Mutating an antibody Fv against a bacterial monooxygenase

The starting design is an antibody Fv that lies across a mostly helical surface of its target, an antibiotic biosynthesis monooxygenase from Betaproteobacteria. Structures and outcomes here are computed rather than measured, with each effect judged by comparing how a structure predictor rates the interfaces.

Target sequence: MTVVTSVKVKPGKFDEYMAYLAGPYRELMEASKKAGNIVGYSVYSTRPRTPNEADLYLTTTYANMAAFDGMEDREAPLMNKVFGSRKQSMQKSADRESMREVIGSELVRELILK

Starting design: VH: QVQLVQSGAEVKKPGSSVKVSCKASGYSFIFYDMHWVRQAPGQGLEWMGWIYFLSGNTQYNEKFKGRVTITADKSTSTAYMELSSLRSEDTAVYYCARLHQISDYWGQGTTVTVSS VL: DIQMTQSPSSLSASVGDRVTITCKASQNIDDYLAWYQQKPGKAPKSLISSASTLQSGVPSRFSGSGSGTDFTLTISSLQPEDFATYFCQQADSSVYTFGQGTKVEIK

Here is the predicted structure of the unmutated complex.
Amino acid sequence: MTVVTSVKVKPGKFDEYMAYLAGPYRELMEASKKAGNIVGYSVYSTRPRTPNEADLYLTTTYANMAAFDGMEDREAPLMNKVFGSRKQSMQKSADRESMREVIGSELVRELILK
Amino acid sequence: QVQLVQSGAEVKKPGSSVKVSCKASGYSFIFYDMHWVRQAPGQGLEWMGWIYFLSGNTQYNEKFKGRVTITADKSTSTAYMELSSLRSEDTAVYYCARLHQISDYWGQGTTVTVSS
Amino acid sequence: DIQMTQSPSSLSASVGDRVTITCKASQNIDDYLAWYQQKPGKAPKSLISSASTLQSGVPSRFSGSGSGTDFTLTISSLQPEDFATYFCQQADSSVYTFGQGTKVEIK
């Protein structure tokens, strides 16, 4: 089961957001994969046709519905630890919001065609 | 590969200042803190402070607050620690480090000797 | 500041022994605790993060446990290369603190 997060990058923030994805985001995703919380993750660029279409899709794949349920409780401790101390992580979360907007989040499932 | 490479050893007189550099490579450094930690001969580790590359925000160990200045140059991915009004008890190995609970990296250390 | 107290200050043990080092925080730090190994003349090396998470490349004989204020590093079967000083460190606060260290000597 895969969560697809649609992201719009704020004007002038693309290079900065790419650096975030290559640093803390990747570190978090790799730690989550090592812990067995996720099966995998990917980042896709798009070619948007209108101003409101996403610039990026961020995907996270879970083994089953049980792995998806309770994911926030499992991921929050890892997220806090990627940003240094517990106290610093709250301040650094705002940096992400200054770079991009989440415009959609969808849970998708592969259909087997016959 | 993450690397933290520090400037070379220094010999200083009491009352002078020292500035140690730490160049980061192999990661997206602007979203991470850089820490400075020192170790006097035969002693434990003593945290001096950190700088957050993105904002330039710092936090210092109160013991050093009047004497230590930590700065960063984003264009060269380099952090600096300057310790002023040096005393003989400041003789130590000075480390830069990226300290995160998931993964930590340390520089090779810079020996600073304060002697008359 | 959050004080970190290690026990013992030093110990001697034989190859194959089970070694236990404790670290006590002056206040609750949940699991925001790391363990480091340092050999003479070298920078510290991270062993354990988040109280119990083994770092990449660290032998499985090392383990960490604890939460809140009391933490333990265990070496299940001491090896000759484990002769070193071990430090705990908290990252609950934005002001980081280290324990005073525990020197492990091989008999």

Residues are numbered sequentially along each chain, not by an antibody scheme. Heavy-chain CDR-H1 rests on the target helix carrying A19, P24 and E27, while CDR-H2 faces target Q88, K92 and D95. CDR-H3 reaches between target E27 and V82, and the light chain covers target K81, S85 and R86. Each variant is built on the best design so far, the incumbent, and compared with it.

We begin with heavy-chain F31K + Y52I. The CDR-H1 phenylalanine packs against target A19, Y20, P24 and M99, and the CDR-H2 tyrosine lies against target K92 and hydrogen bonds to D95. Predicted affinity falls sharply. The model cannot place this variant reliably. A charge on a hydrophobic patch and the loss of a ring beside K92 are both plausible causes.

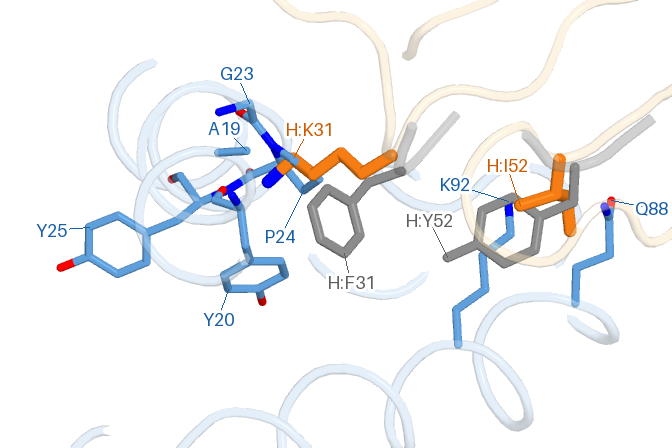
Heavy-chain F31K + Y52I overlaid on the starting pose near target Y20, P24 and K92, with old side chains gray, new ones orange and target residues blue. Dashes in these pictures mark polar contacts in a single prediction; a bond that most other predictions lack is treated as absent in the text.

Next comes heavy-chain W50Y + L99I with light-chain D92R. The tryptophan packs against target Q88, the leucine grazes target G84, and the aspartate forms a salt bridge with target R86. This variant underperforms badly in silico, with no dependable pose. Setting arginine opposite arginine may cause repulsion, though the heavy-chain mutations could also contribute.

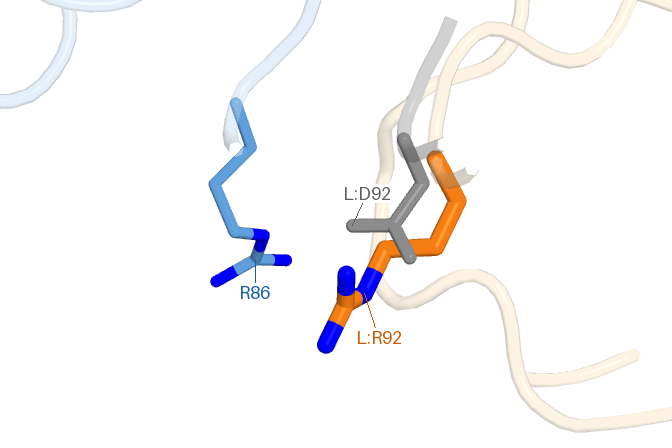
Light-chain D92R overlaid on the starting pose beside target R86.

Heavy-chain S28P + F31M is then paired with light-chain S94D. The heavy-chain serine hydrogen bonds to the backbone of target A19, the phenylalanine covers the neighboring hydrophobic patch, and the CDR-L3 serine only brushes target S85, K87 and Q88. Predicted affinity rises, and all three mutations enter the incumbent. Proline packs along target A19, A22 and G23, methionine covers much of the old patch and reaches target E16, and aspartate forms a salt bridge with target K87. Nonpolar packing and charge pairing probably outweigh the lost contacts, which include the bridge from light-chain D30 to target R86.

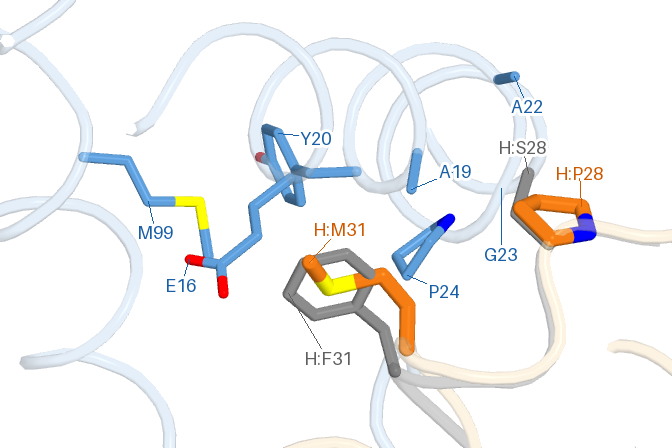
Heavy-chain S28P + F31M beside target E16, A19, Y20, A22, G23 and P24.

Another variant combines heavy-chain R98T with light-chain S50Y + L54Y. The arginine forms a salt bridge with target E27, the serine hydrogen bonds to target K81, and the leucine hardly reaches target K34. It is inferior by the score. Light-chain Y50 gains hydrogen bonds to the backbone of target N80, K81 and G84, but the other new residues make no lasting contact. Losing the charged partner of E27 may cost more than those bonds return.

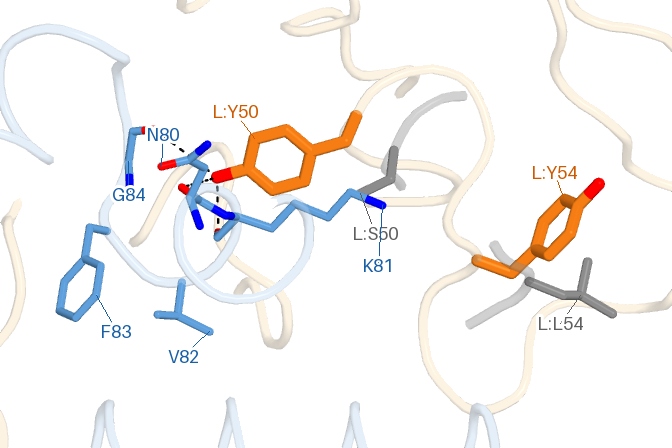
Light-chain S50Y + L54Y, with target N80 through G84.

Light-chain Y96T is tried alone. This CDR-L3 tyrosine packs against target S85 and Q88, hydrogen bonding to the backbone of the former and to the latter. The mutation is expected to hurt. Threonine loses these contacts, and nearby CDR-L3 backbone bonds disappear too. It keeps a hydroxyl but apparently lacks the reach to use it.

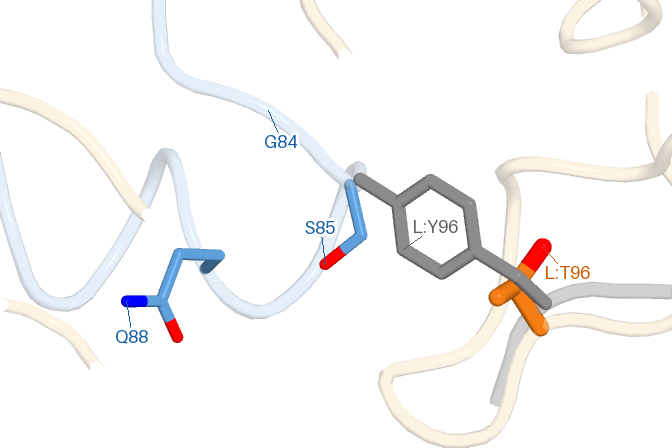
Light-chain Y96T near target G84, S85 and Q88.

In heavy-chain I30V + Y52I, the isoleucine being replaced packs against target A19 and the tyrosine against target K92. The variant is far less likely to bind, by the model, and has no trustworthy pose. Since the valine substitution is conservative, suspicion falls on Y52I, now seen in two large setbacks, though never alone.

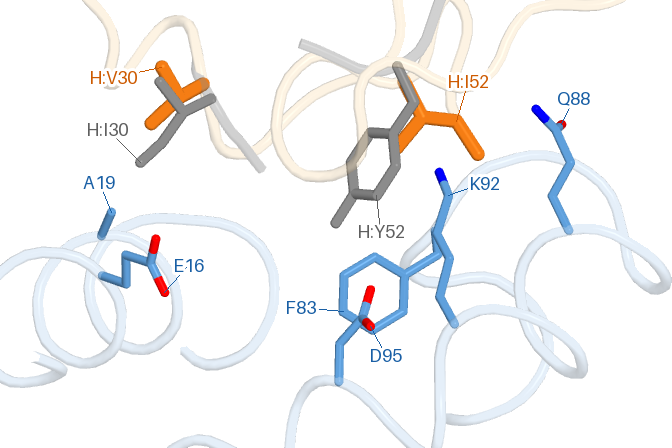
Heavy-chain I30V + Y52I overlaid on the incumbent's pose near target A19, K92 and D95.

Heavy-chain L99Y is combined with light-chain Y32M + D94N. The leucine skims target G84, the tyrosine packs against target N80, K81 and R86, and the aspartate pairs with target K87. Predicted affinity drops steeply, and the placement becomes uncertain. Asparagine cannot form the salt bridge, but added bulk in CDR-H3 or the missing CDR-L1 ring could matter as much.

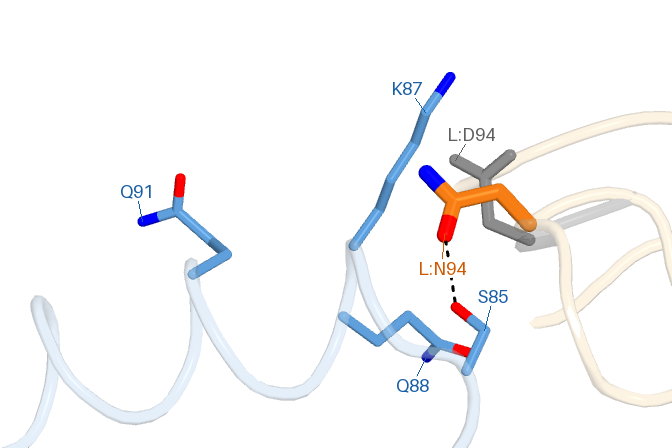
Light-chain D94N near target S85, K87, Q88 and Q91.

Heavy-chain Y52P + I102L changes the tyrosine against target K92 and a CDR-H3 isoleucine against target E27 and V82. The result is far inferior by the score, with no reliable pose. Proline removes the aromatic ring and may distort CDR-H2, while leucine's different branching might also fit poorly.

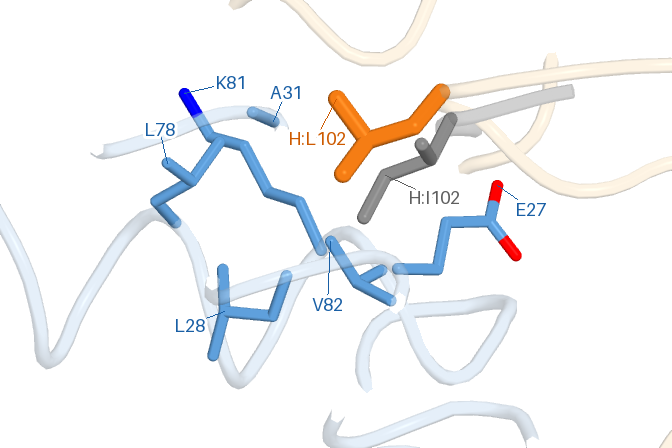
Heavy-chain I102L near target E27, A31, K81 and V82.

Now take heavy-chain Y32N with light-chain L54F + D92S. The tyrosine packs along target G23, P24 and E27, hydrogen bonding to E27 and the G23 backbone. The leucine is at the fringe near target K34, and the aspartate pairs with target R86. Together these mutations are expected to hurt greatly. Serine keeps a hydrogen bond to target R86 and phenylalanine makes no stable contact. Asparagine merely grazes target K92, and heavy-chain M31 leaves target A19 and P24 for K92. This shift suggests that the tyrosine helps hold CDR-H1 on its helix.

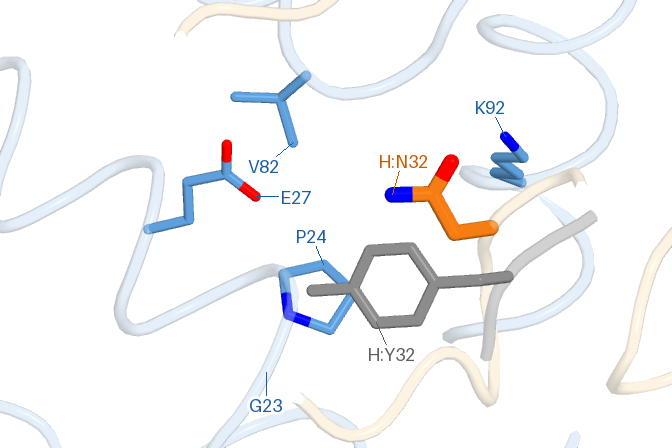
Heavy-chain Y32N, with target G23, P24, E27 and K92.

Heavy-chain M31I + W50L + Q101E alters the methionine on the patch around target Y20, the tryptophan against target Q88 and the glutamine against target K81. The variant underperforms by a wide margin in silico and cannot be positioned with confidence. Glutamate beside lysine looks attractive, but any benefit is hidden, perhaps by poorer packing from the branched isoleucine or smaller leucine.

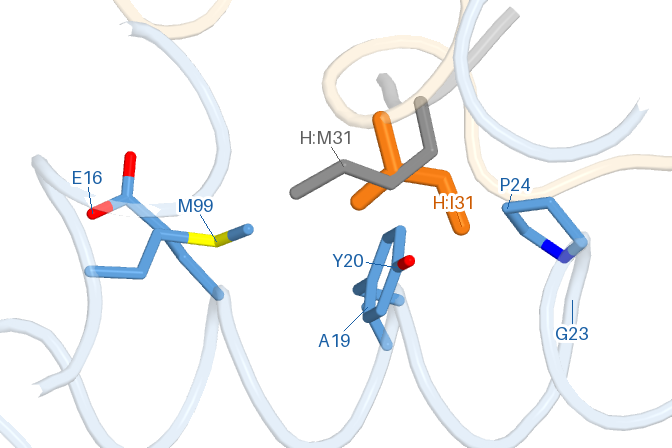
Heavy-chain M31I near target E16, A19, Y20, P24 and M99.

Heavy-chain H100N + D104A comes with light-chain D92Y. The histidine packs against target V82 and G84 and hydrogen bonds to the V82 backbone. The heavy-chain aspartate has no regular target partner, while the light-chain one bridges to target R86. This variant outperforms the incumbent in silico and replaces it. Asparagine keeps the V82 bond and adds one to target E27, and heavy-chain Q101 gains a backbone bond with target K81. Alanine stays out of contact, while tyrosine packs against target R86 and bonds to it through the backbone. The richer CDR-H3 network may explain the gain, and the R86 salt bridge appears dispensable.

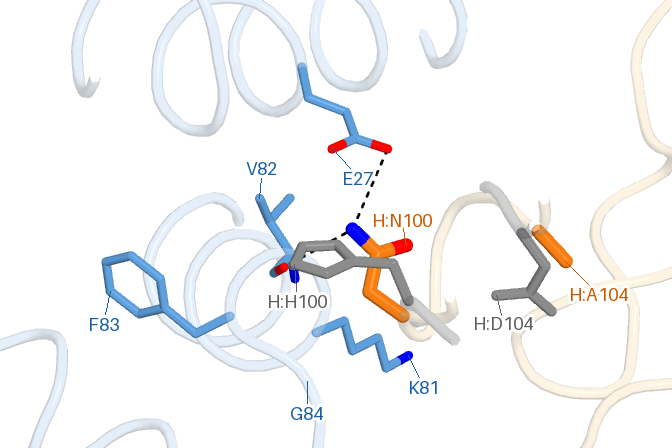
Heavy-chain H100N + D104A, with target E27 and K81 through G84.

Heavy-chain N57R changes a single CDR-H2 residue that has no consistent target contact. The variant is more likely to bind, by the model, so the arginine stays. It packs against target Q91 and forms a salt bridge with target D95. Its length and charge probably let it reach an acid that asparagine could not.

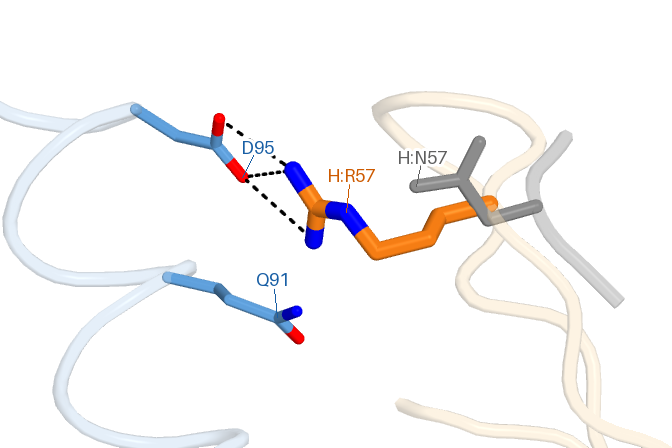
Heavy-chain N57R beside target Q91 and D95.

Heavy-chain F53P is paired with light-chain A91G. The phenylalanine makes no sustained target contact, and the alanine lightly touches target G84 and S85. The pair is superior by the score and is carried forward. Neither new residue engages the target appreciably, although heavy-chain Q101 gains a hydrogen bond to the backbone of target G84. Loop shape may be responsible, as direct contacts explain little.

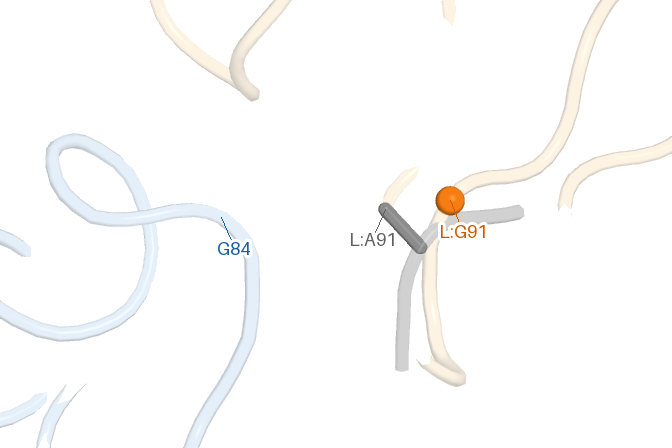
Light-chain A91G beside target G84.

Heavy-chain I30R + N100L + S103N replaces an isoleucine now just touching target E16, the asparagine bonded to target E27 and V82, and a serine also bonded to E27. Predicted affinity falls. Arginine packs against target E16, but the new CDR-H3 residues make only glancing contact, and heavy-chain Q101 loses its bonds to target K81 and G84. Leucine has no side-chain donor, and asparagine may be misaligned where serine fitted, so a weakened polar network is the likely cause.

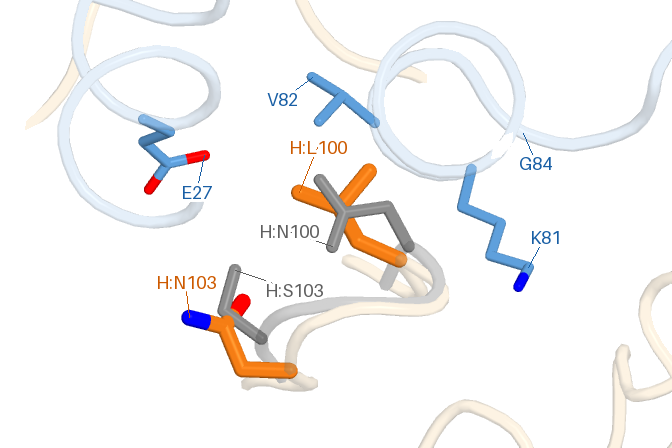
Heavy-chain N100L + S103N near target E27, K81, V82 and G84.

Heavy-chain R57A with light-chain Y32I replaces the arginine engaging target Q91 and D95 and the tyrosine against target K81. The variant is less likely to bind, by the model. Isoleucine still packs against K81, but alanine loses the arginine's contacts. That fits the earlier gain from heavy-chain N57R alone, although the light-chain mutation may share the cost.

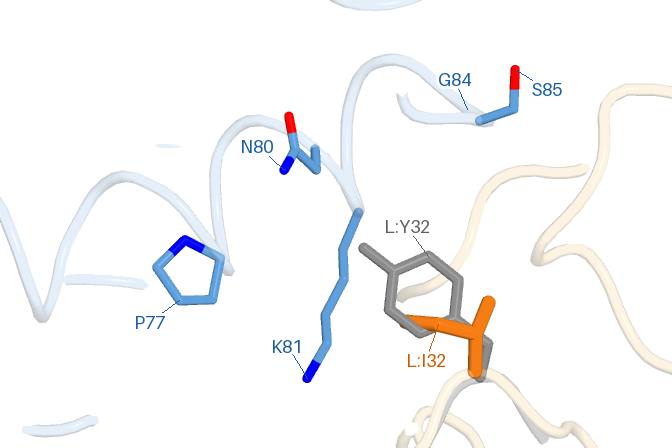
Light-chain Y32I near target P77, N80, K81 and G84.

The best design carries heavy-chain S28P + F31M + F53P + N57R + H100N + D104A and light-chain A91G + D92Y + S94D. It far outperforms the starting design in silico, and its interface is predicted with confidence.

Final design: VH: QVQLVQSGAEVKKPGSSVKVSCKASGYPFIMYDMHWVRQAPGQGLEWMGWIYPLSGRTQYNEKFKGRVTITADKSTSTAYMELSSLRSEDTAVYYCARLNQISAYWGQGTTVTVSS VL: DIQMTQSPSSLSASVGDRVTITCKASQNIDDYLAWYQQKPGKAPKSLISSASTLQSGVPSRFSGSGSGTDFTLTISSLQPEDFATYFCQQGYSDVYTFGQGTKVEIK

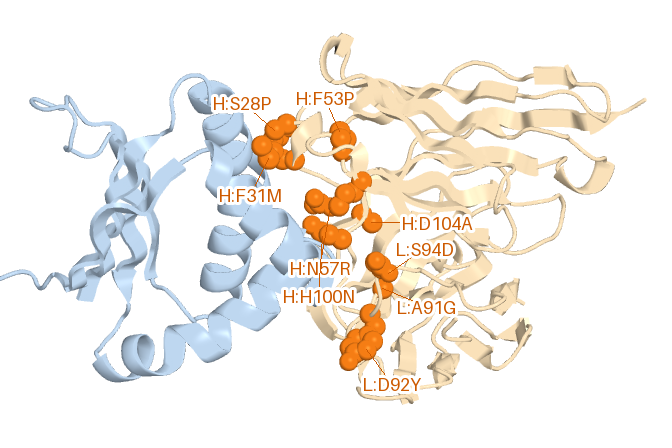
The final complex, with the target pale blue, the binder pale orange and the mutated side chains as orange spheres.

Against this target, the predictions favor nonpolar side chains on the helix around A19 to P24, supplied by heavy-chain P28, M31 and Y32. They favor surrounding target E27 with a positive charge and hydrogen-bond donors, here heavy-chain R98, Y32, N100 and S103, while heavy-chain N100 and Q101 bond to the target backbone at K81, V82 and G84. Elsewhere they favor complementary charges: heavy-chain R57 for target D95, heavy-chain D33 for K92, light-chain D31 for K81 and light-chain D94 for K87. Aromatic rings at heavy-chain positions 50 and 52 cover target Q88 and K92.

The predictions argue against replacing those rings, putting lysine on the hydrophobic patch, facing target R86 with arginine, removing the partners of target E27, or shortening light-chain Y96. Only heavy-chain N57R and light-chain Y96T were tried alone, so the remaining preferences are inferred from combined mutations and modelled contacts.